# Design review: an antibody Fv against an Enterococcus N-acetyltransferase

The target is an N-acetyltransferase from Enterococcus, or possibly one domain of it.

Target sequence: MAFVEEKNRFIAMNDAQEVMGEITYSPAGEHLWIIDHTQVNDQFRGQKVGNQLVEHLASEARNRKKKILPLCPFAKKITENDFENYQDILH

The site spans several strands, neighbouring loops and a helix, and mixes exposed backbone with hydrophobic and charged side chains. The binder is an antibody Fv.

Starting design: VH: QVQLQQPGAELVKPGASVKLSCKASGYTYTNIIINWVKQRPGQGLEWIGNIELDDGYTHYNEKFKNKATLTVDTSSSTAYMQLSSLTSDDSAVYYCANFYYPKNYWGQGTLVTVSA VL: DIVMTQAAPSVPVTPGESVSISCRSSKSLDEEYGFFFLYWFLQRPGQSPQLLIYRASDRFSGVPDRFSGSGSGTAFTLRISRVEAEDVGVYYCLQMFLYPATFGAGTKLELK

Computed backbone of the complex, before any changes:
């Protein structure tokens, strides 16, 4: 699984270059990303693509000194259920 | 096109339970979140709770936690809300909806009438 | 719970006039970015609600530009310029910052 960055989003792709899912955010000021959408294509169900998308966005936010604020319910669920992993960057 | 299909009406007796359905169709993604909203005749909207279609993860408005039970049948892409111990205060239209940006999908609502 | 207050239960208007509908939250949603979690819905007579405005000020796809939203902190406003007959209905604000999500009581727009 590889991640491709586009304007305000990350796309998960497999080795066949098929899009597996995406996560989008809205920059808010200089230091915050609001996570507004997380989608996983149905054919890739059960591979933890959504979890990995949130984790990748969080890693990129951390490297760029951004906090995150989940708006999207899926991202809220992931960060709530693994609070220890995300607490340092949650707004 | 995502559509949310609800039955039009349910007539039930006081003290009984009713299970309302919301069938989602036309989606190609996981992560569909169904909200349930109550509207009594001539009154405003009240959020009951939500549920994720894929795994049944729920949030409840505490006001409704002893009245409503949210479940899913993932194989049929259908969300359910069971209302228990019905009284006249439960007579209302109940909507299911997915309105988290960029989505704006509402069912047509189910009119529940609790009648002695 | 965050209480959303729409102080006016109804607003009479003459077609072609502009109106504003207010919504206040019982506490600030988020100090700087709470407006991302503020939505406006229109429910026309006999219909399901429909999304008009998200993130306090952004129009949903297909919503006419005579609808605009503004506000932050605890005070939010929906403005409708050049009101038309099809704008009749009840307008609800919604916050989704904290669970439970909460609606305002609604403001009915009526033609004089």
């Amino acid at each position: 699984m590889a991640f491709v960055e586009e304007k305000n989003r990350f796309i998960a792709m497999n080795d066949a270059q098929e899009v597996m899912g995406e996560i989008t955010y809205s920059p808010a000021g200089e230091h915050l990303w609001i996570i507004d959408h997380t989608q996983v294509n149905d054919q890739f169900r059960g591979q933890k693509v959504g979890n990995q998308l949130v984790e990748h966005l969080a890693s990129e936010a951390r490297n760029r000194k951004k906090k995150i604020l989940p708006l999207c319910p899926f991202a809220k669920k992931i960060t709530e259920n693994d609070f220890e992993n995300y607490q340092d960057i949650l707004h | 096109q995502v559509q949310l299909q609800q039955p039009g009406a349910e007539l039930v007796k006081p003290g009984a339970s009713v299970k309302l359905s919301c069938k989602a169709s036309g989606y190609t993604y996981t992560n569909i979140i169904i909200n349930w909203v109550k509207q009594r005749p001539g009154q405003g909207l009240e959020w009951i709770g939500n549920i994720e279609l894929d795994d049944g993860y729920t949030h409840y408005n505490e006001k409704f936690k002893n009245k409503a039970t949210l479940t899913v049948d993932t194989s049929s892409s259908t969300a359910y809300m069971q209302l228990s111990s019905l009284t006249s205060d439960d007579s209302a239209v109940y909507y299911c909806a997915n309105f988290y940006y960029p989505k704006n999908y509402w069912g047509q609502g189910t009119l529940v009438t609790v009648s002695a | 719970d965050i209480v959303m207050t729409q102080a006016a239960p109804s607003v009479p208007v003459t077609p072609g006039e502009s109106v504003s509908i207010s919504c206040r939250s019982s506490k600030s949603l988020d100090e700087e970015y709470g407006f991302f979690f503020l939505y406006w819905f229109l429910q026309r007579p006999g219909q399901s609600p429909q999304l008009l405005i998200y993130r306090a000020s952004d129009r949903f796809s297909g919503v006419p530009d005579r609808f605009s939203g503004s506000g932050s902190g605890t005070a939010f406003t929906l403005r409708i310029s050049r009101v038309e007959a099809e704008d009749v209905g009840v307008y609800y604000c919604l916050q989704m910052f904290l669970y439970p999500a909460t609606f305002g009581a609604g403001t009915k727009l009526e033609l004089k």

Numbering is sequential along each chain and follows no antibody scheme. Binder residues are labelled heavy or light, and all others belong to the target. Every structure here is computed, and every statement about binding is a prediction from a modelled interface, never a measurement. Each variant is built on and compared with the incumbent, the best design so far.

Variant 1. The replacement is heavy tyrosine 29 to glycine, in CDR-H1, where the ring rests against target Gln39 and Asn41. Predicted verdict: a large loss. The model finds no reliable placement on the target. Glycine removes the ring's packing and probably loosens a loop whose adjacent residues hydrogen-bond to the target backbone.

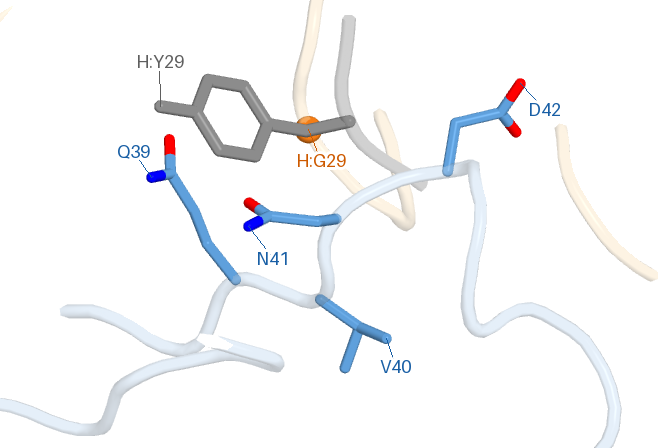
Heavy tyrosine 29 to glycine, overlaid on the earlier pose near target Gln39, Val40, Asn41 and Asp42, with the old side chain gray, the new one orange and target residues blue. These views use one predicted model apiece and draw its polar contacts as dashes; some don't hold up in repeat predictions, and the text doesn't count them.

Variant 2. Heavy tyrosine 101, in CDR-H3, goes to arginine. The tyrosine only grazes target Asp36 and His37. It seems from the model that this variant binds far less strongly than the incumbent. No dependable complex emerges, although an aspartate lies nearby as a possible charge partner. Such faint original contacts do not explain the loss.

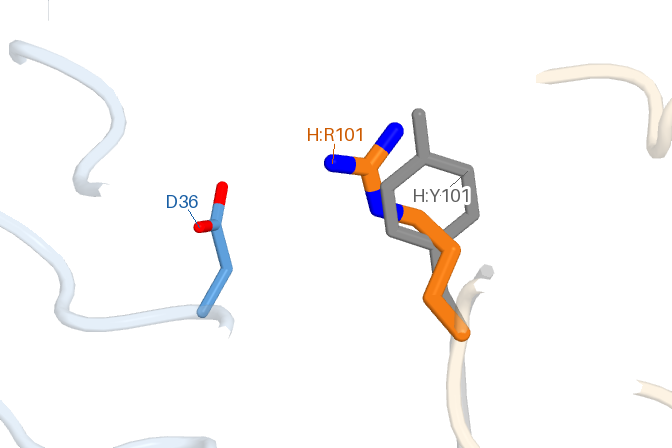
Heavy tyrosine 101 to arginine, overlaid on the earlier pose beside target Asp36.

Variant 3. Heavy tyrosine 100 to histidine is paired with light phenylalanine 35 to tyrosine. The former, in CDR-H3, lies against target Pro73, while the latter, in CDR-L1, has no consistent contact. In the computational screen, the pair is predicted to weaken binding greatly. The binder's placement becomes uncertain, and this variant alone cannot say which replacement is responsible.

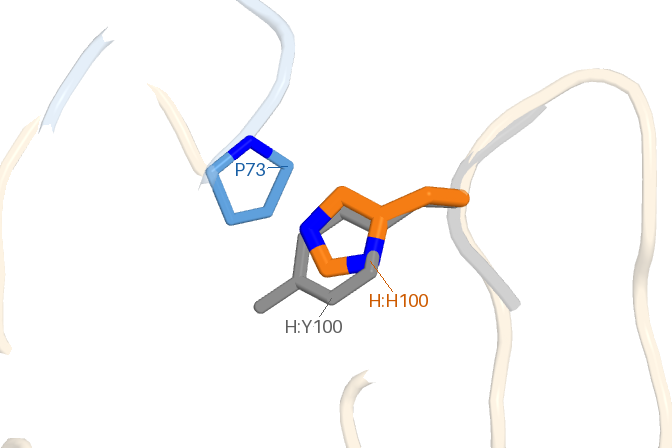
Heavy tyrosine 100 to histidine, overlaid on the earlier pose beside target Pro73.

Variant 4. Heavy tyrosine 100 to histidine comes alone, changing the ring that meets target Pro73. On this binder, it is predicted to give much looser binding. Again there is no trustworthy pose, so histidine suffices for a loss like the previous one. Its smaller, more polar ring probably covers the proline less well.

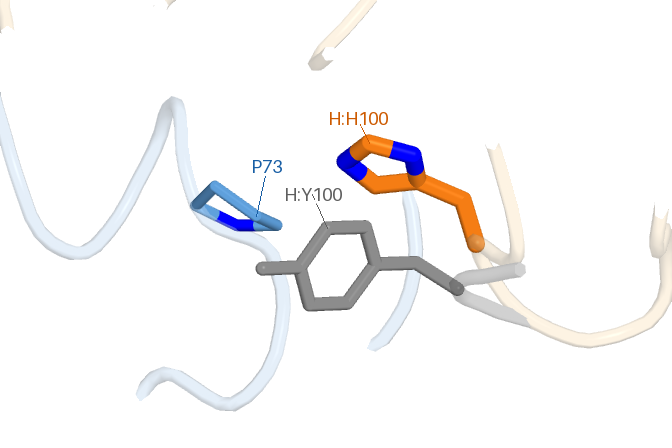
Heavy tyrosine 100 to histidine alone, overlaid on the earlier pose next to target Pro73.

Variant 5. The replacements are heavy aspartate 55 to asparagine, in CDR-H2, and light methionine 96 to phenylalanine, in CDR-L3. The aspartate forms a salt bridge with target Lys77, and the methionine brushes Lys76. Versus the incumbent, the variant is expected to bind far worse. The model cannot settle on a complex. Losing the charge and adding a rigid ring are both plausible causes, and neither is isolated.

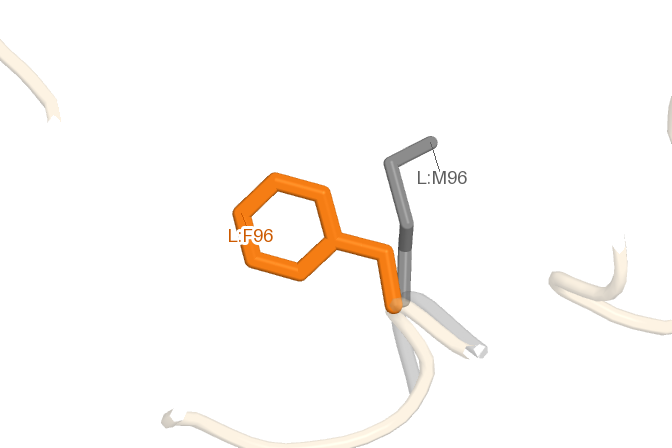
Light methionine 96 to phenylalanine, overlaid on the earlier pose, with no target residue near enough to draw.

Variant 6. Light phenylalanine 37, which sits in CDR-L1 against target Leu69 and Leu71, goes to leucine. Predicted verdict: a large gain, making this the incumbent. The leucine keeps only the Leu71 contact, but heavy Tyr100 now reaches Asp36 and Leu71 and gains a hydrogen bond to the Asp36 backbone. Light Tyr33 loses its hydrogen bond to the Ala28 backbone, and light Phe36 and light Arg55 let go of Ser26. The smaller hydrophobic side chain probably lets the Fv reseat, trading peripheral contacts for a closer central fit.

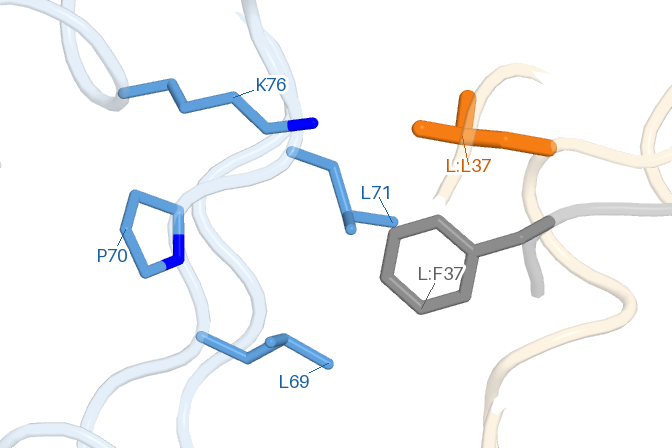
Light phenylalanine 37 to leucine, with target Leu69, Pro70, Leu71 and Lys76.

Variant 7. Heavy isoleucine 33 to threonine, in CDR-H1, accompanies heavy tyrosine 100 to histidine. Both original residues touch target Pro73. The tyrosine also lies against Asp36, Leu71 and Cys72, and hydrogen-bonds to the backbone of Asp36 and Cys72. The modelled variant seems to bind much less strongly than the incumbent. Its pose is unresolved. Histidine is the likelier cause given variant 4, so little is learned about threonine.

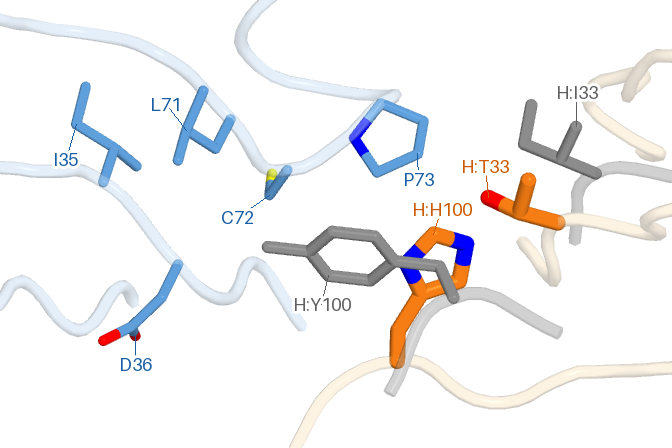
Heavy tyrosine 100 to histidine and heavy isoleucine 33 to threonine, with target Ile35, Asp36, Leu71, Cys72 and Pro73.

Variant 8. Heavy tyrosine 100 to histidine is tried singly, now with light Leu37 present and the tyrosine spanning target Asp36 and Leu71 through Pro73. The screen predicts sharply weakened binding. No credible arrangement is found. Histidine is probably too short to reproduce both the tyrosine's packing and its hydrogen bonds.

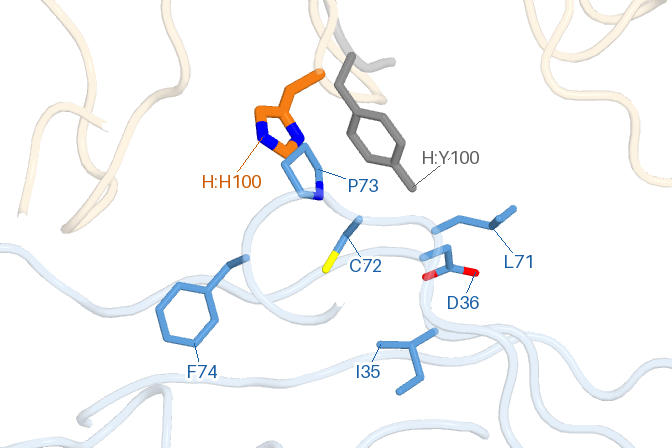
Heavy tyrosine 100 to histidine, overlaid on the earlier pose among target Ile35, Asp36, Leu71, Cys72, Pro73 and Phe74.

Variant 9. Heavy tyrosine 101 to arginine is combined with light phenylalanine 35 to tyrosine. Neither original residue touches the target consistently in the incumbent. For this pair, the prediction is a far looser hold. The complex is again ill-defined. Direct contacts offer no explanation, though variant 2 casts suspicion on the arginine.

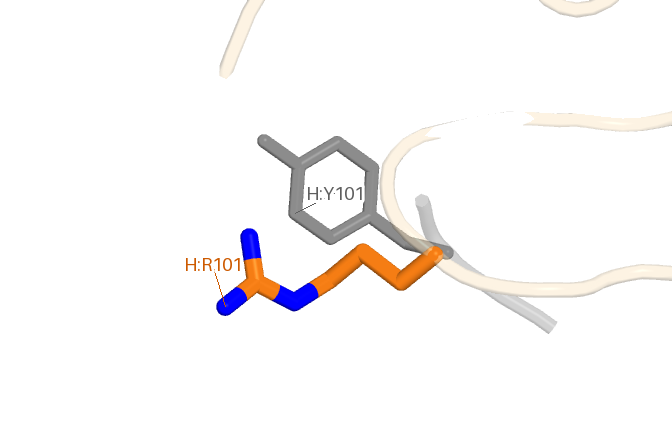
Heavy tyrosine 101 to arginine, overlaid on the earlier pose, with no target residue within drawing range.

Variant 10. Heavy tyrosine 101, still without a lasting target contact, goes to arginine alone. Versus the incumbent, modelled binding is much worse. The binder has no well-supported position, so arginine needs no second replacement to do this. The tyrosine may support CDR-H3 and its neighbour heavy Tyr100, but the contacts do not establish that.

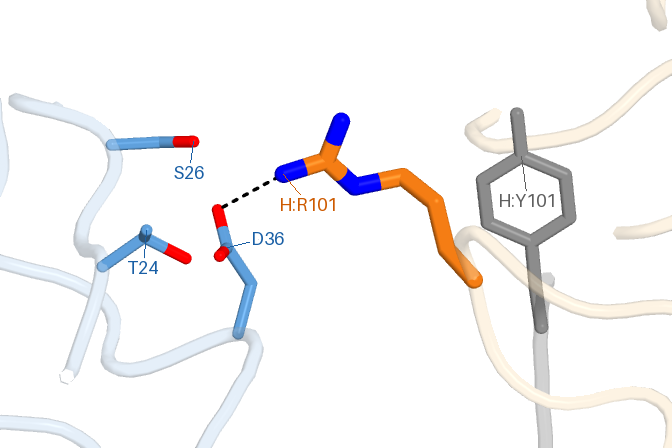
Heavy tyrosine 101 to arginine, with target Thr24, Ser26 and Asp36.

Variant 11. Heavy isoleucine 33 to threonine comes with light phenylalanine 35 to tyrosine. The isoleucine touches target Pro73, and the phenylalanine has no regular partner. Predicted verdict: a gain, and both replacements pass into the new incumbent. The threonine still meets Pro73, while the tyrosine makes no stable contact. Heavy Asn31 gains a hydrogen bond to the Val40 backbone, and heavy Thr30 packs against Asp42. Heavy Asp54 switches its salt bridge from Arg45 to Lys77, heavy Glu52 loses its bridge to Lys77, and heavy Tyr57 loses a hydrogen bond to Asn81. CDR-H1 may sit more snugly, but neither replacement can be credited separately.

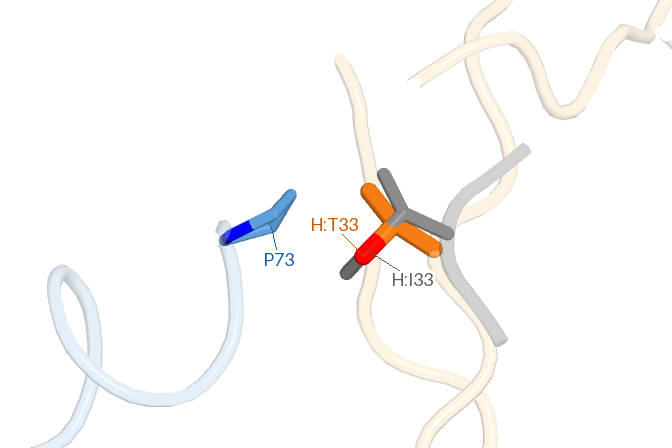
Heavy isoleucine 33 to threonine, beside target Pro73.

Variant 12. The replacements are heavy threonine 33 to glycine and heavy tyrosine 100 to asparagine. Both original side chains meet target Pro73, and the tyrosine also engages Asp36, Leu71 and Cys72. It seems from the model that binding is far weaker than the incumbent's. No convincing pose remains. Shrinking both probably leaves the proline poorly covered, though their shares cannot be separated.

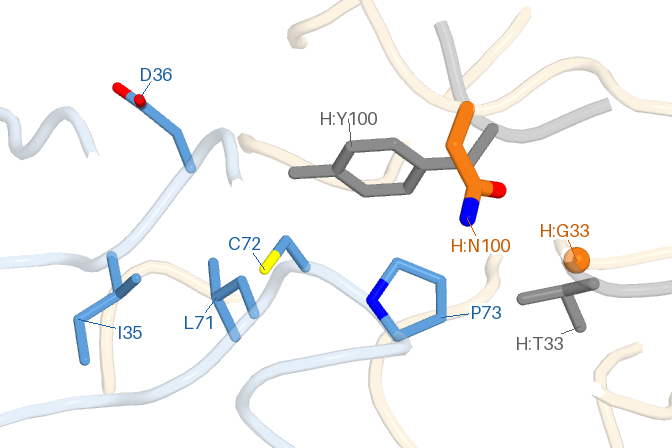
Heavy tyrosine 100 to asparagine and heavy threonine 33 to glycine, with target Ile35, Asp36, Leu71, Cys72 and Pro73.

Variant 13. Heavy threonine 30 to serine joins heavy threonine 33 to asparagine. The first makes a backbone-to-backbone hydrogen bond with target Val40 and touches Asp42 and Arg45, while the second touches Pro73. In the screen, the pair is predicted to leave binding about unchanged, so the incumbent stays. Serine keeps the Val40 bond and the Arg45 contact but drops Asp42. Asparagine still meets Pro73, and heavy Glu52 regains its salt bridge with Lys77. Small polar residues appear tolerable here, at least together, perhaps partly because a backbone bond needs no particular side chain.

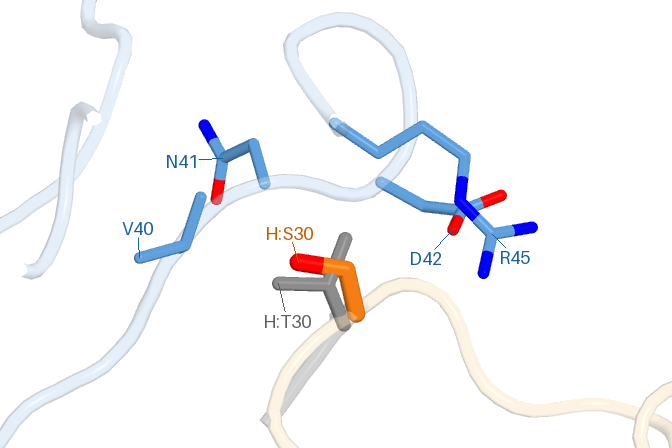
Heavy threonine 30 to serine, with target Val40, Asn41, Asp42 and Arg45.

Variant 14. Heavy threonine 33 goes back to isoleucine, and heavy aspartate 55 goes to glutamate. The threonine touches target Pro73, and the aspartate both packs and pairs its charge with Lys77. On this binder, the combination is expected to bind much more loosely. The model gives no secure placement. Glutamate keeps the charge but may overreach the lysine, and the reversal may undo part of the earlier gain. Either could be responsible.

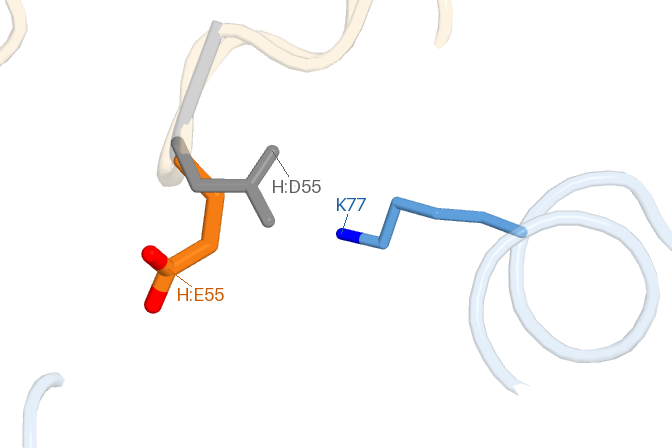
Heavy aspartate 55 to glutamate, overlaid on the earlier pose beside target Lys77.

Variant 15. Heavy tyrosine 100 goes to aspartate, where the ring contacts target Asp36, Leu71, Cys72 and Pro73. Versus the incumbent, predicted binding is far worse. The aspartate retains only Pro73 and makes neither backbone hydrogen bond. New contacts from heavy Pro102 to His37, light Phe36 to Ser26 and light Tyr99 to Lys76 do not compensate. As with histidine and asparagine, the side chain is probably too short and polar, and its charge may also sit badly near Asp36.

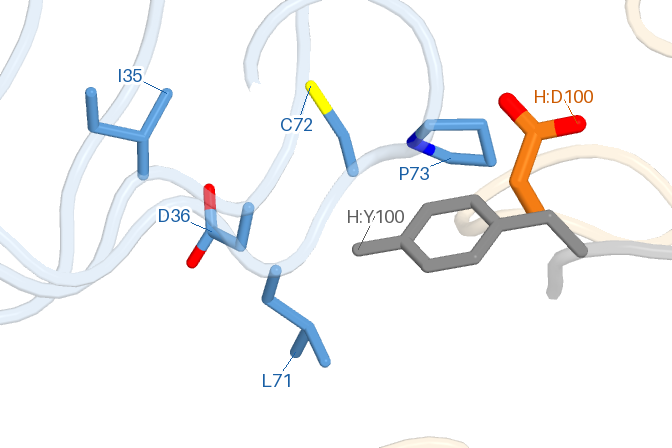
Heavy tyrosine 100 to aspartate, with target Ile35, Asp36, Leu71, Cys72 and Pro73.

Variant 16. Heavy threonine 33, against target Pro73, goes to valine, exchanging a hydroxyl for a methyl. Predicted verdict: a large loss. Valine only skims Pro73, heavy Asn31 loses its bond to the Val40 backbone, and heavy Asp55 no longer packs against Lys77. Heavy Asp54 returns from Lys77 to Arg45, and heavy Glu52 bridges to Lys77, much as when isoleucine was present. Since valine and threonine are similar in shape, polarity probably matters here, which also fits the tolerated asparagine. No direct hydrogen bond from the threonine to the target is seen, however.

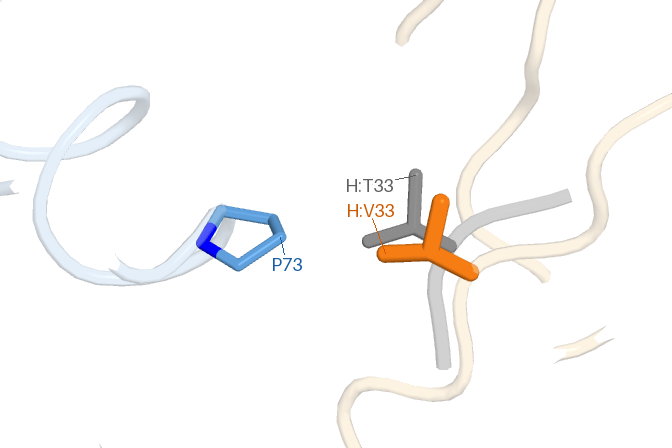
Heavy threonine 33 to valine, beside target Pro73.

The best design overall is variant 11, which carries light phenylalanine 37 to leucine, heavy isoleucine 33 to threonine and light phenylalanine 35 to tyrosine. It is predicted to bind far better than the start, and its interface is modelled with confidence.

Final design: VH: QVQLQQPGAELVKPGASVKLSCKASGYTYTNITINWVKQRPGQGLEWIGNIELDDGYTHYNEKFKNKATLTVDTSSSTAYMQLSSLTSDDSAVYYCANFYYPKNYWGQGTLVTVSA VL: DIVMTQAAPSVPVTPGESVSISCRSSKSLDEEYGYFLLYWFLQRPGQSPQLLIYRASDRFSGVPDRFSGSGSGTAFTLRISRVEAEDVGVYYCLQMFLYPATFGAGTKLELK

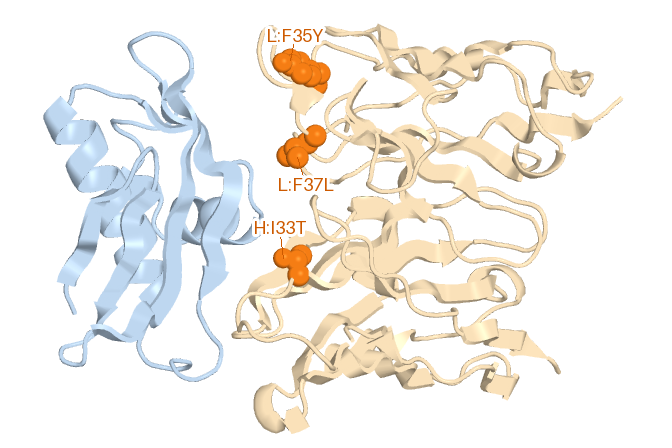
The whole final complex, with the target pale blue, the binder pale orange and side chains that differ from the start as orange spheres.

At the centre of the site, the predictions favor tyrosine at heavy 100, long enough to cover target Leu71 through Pro73 while hydrogen-bonding to the Asp36 and Cys72 backbone. Beside it, they favor leucine over phenylalanine at light 37 against Leu71, and a small polar residue, with threonine the best supported, at heavy 33 against Pro73. Light Tyr33, light Phe36 and light Phe97, none of them varied, cover the hydrophobic patch formed by Leu32, Ile34, Leu69 and Leu71.

Around that centre, the favored design has CDR-H1 hydrogen-bonded to the target backbone at Thr38, Val40 and Asp42, with the heavy Tyr29 ring on Gln39. Heavy Asp54 and heavy Asp55 supply negative charge to Lys77, although the need for aspartate at heavy 55 rests only on paired replacements. The predictions argue against glycine at heavy 29, valine at heavy 33, shorter polar residues at heavy 100, and arginine at heavy 101, even though the tyrosine there hardly meets the target.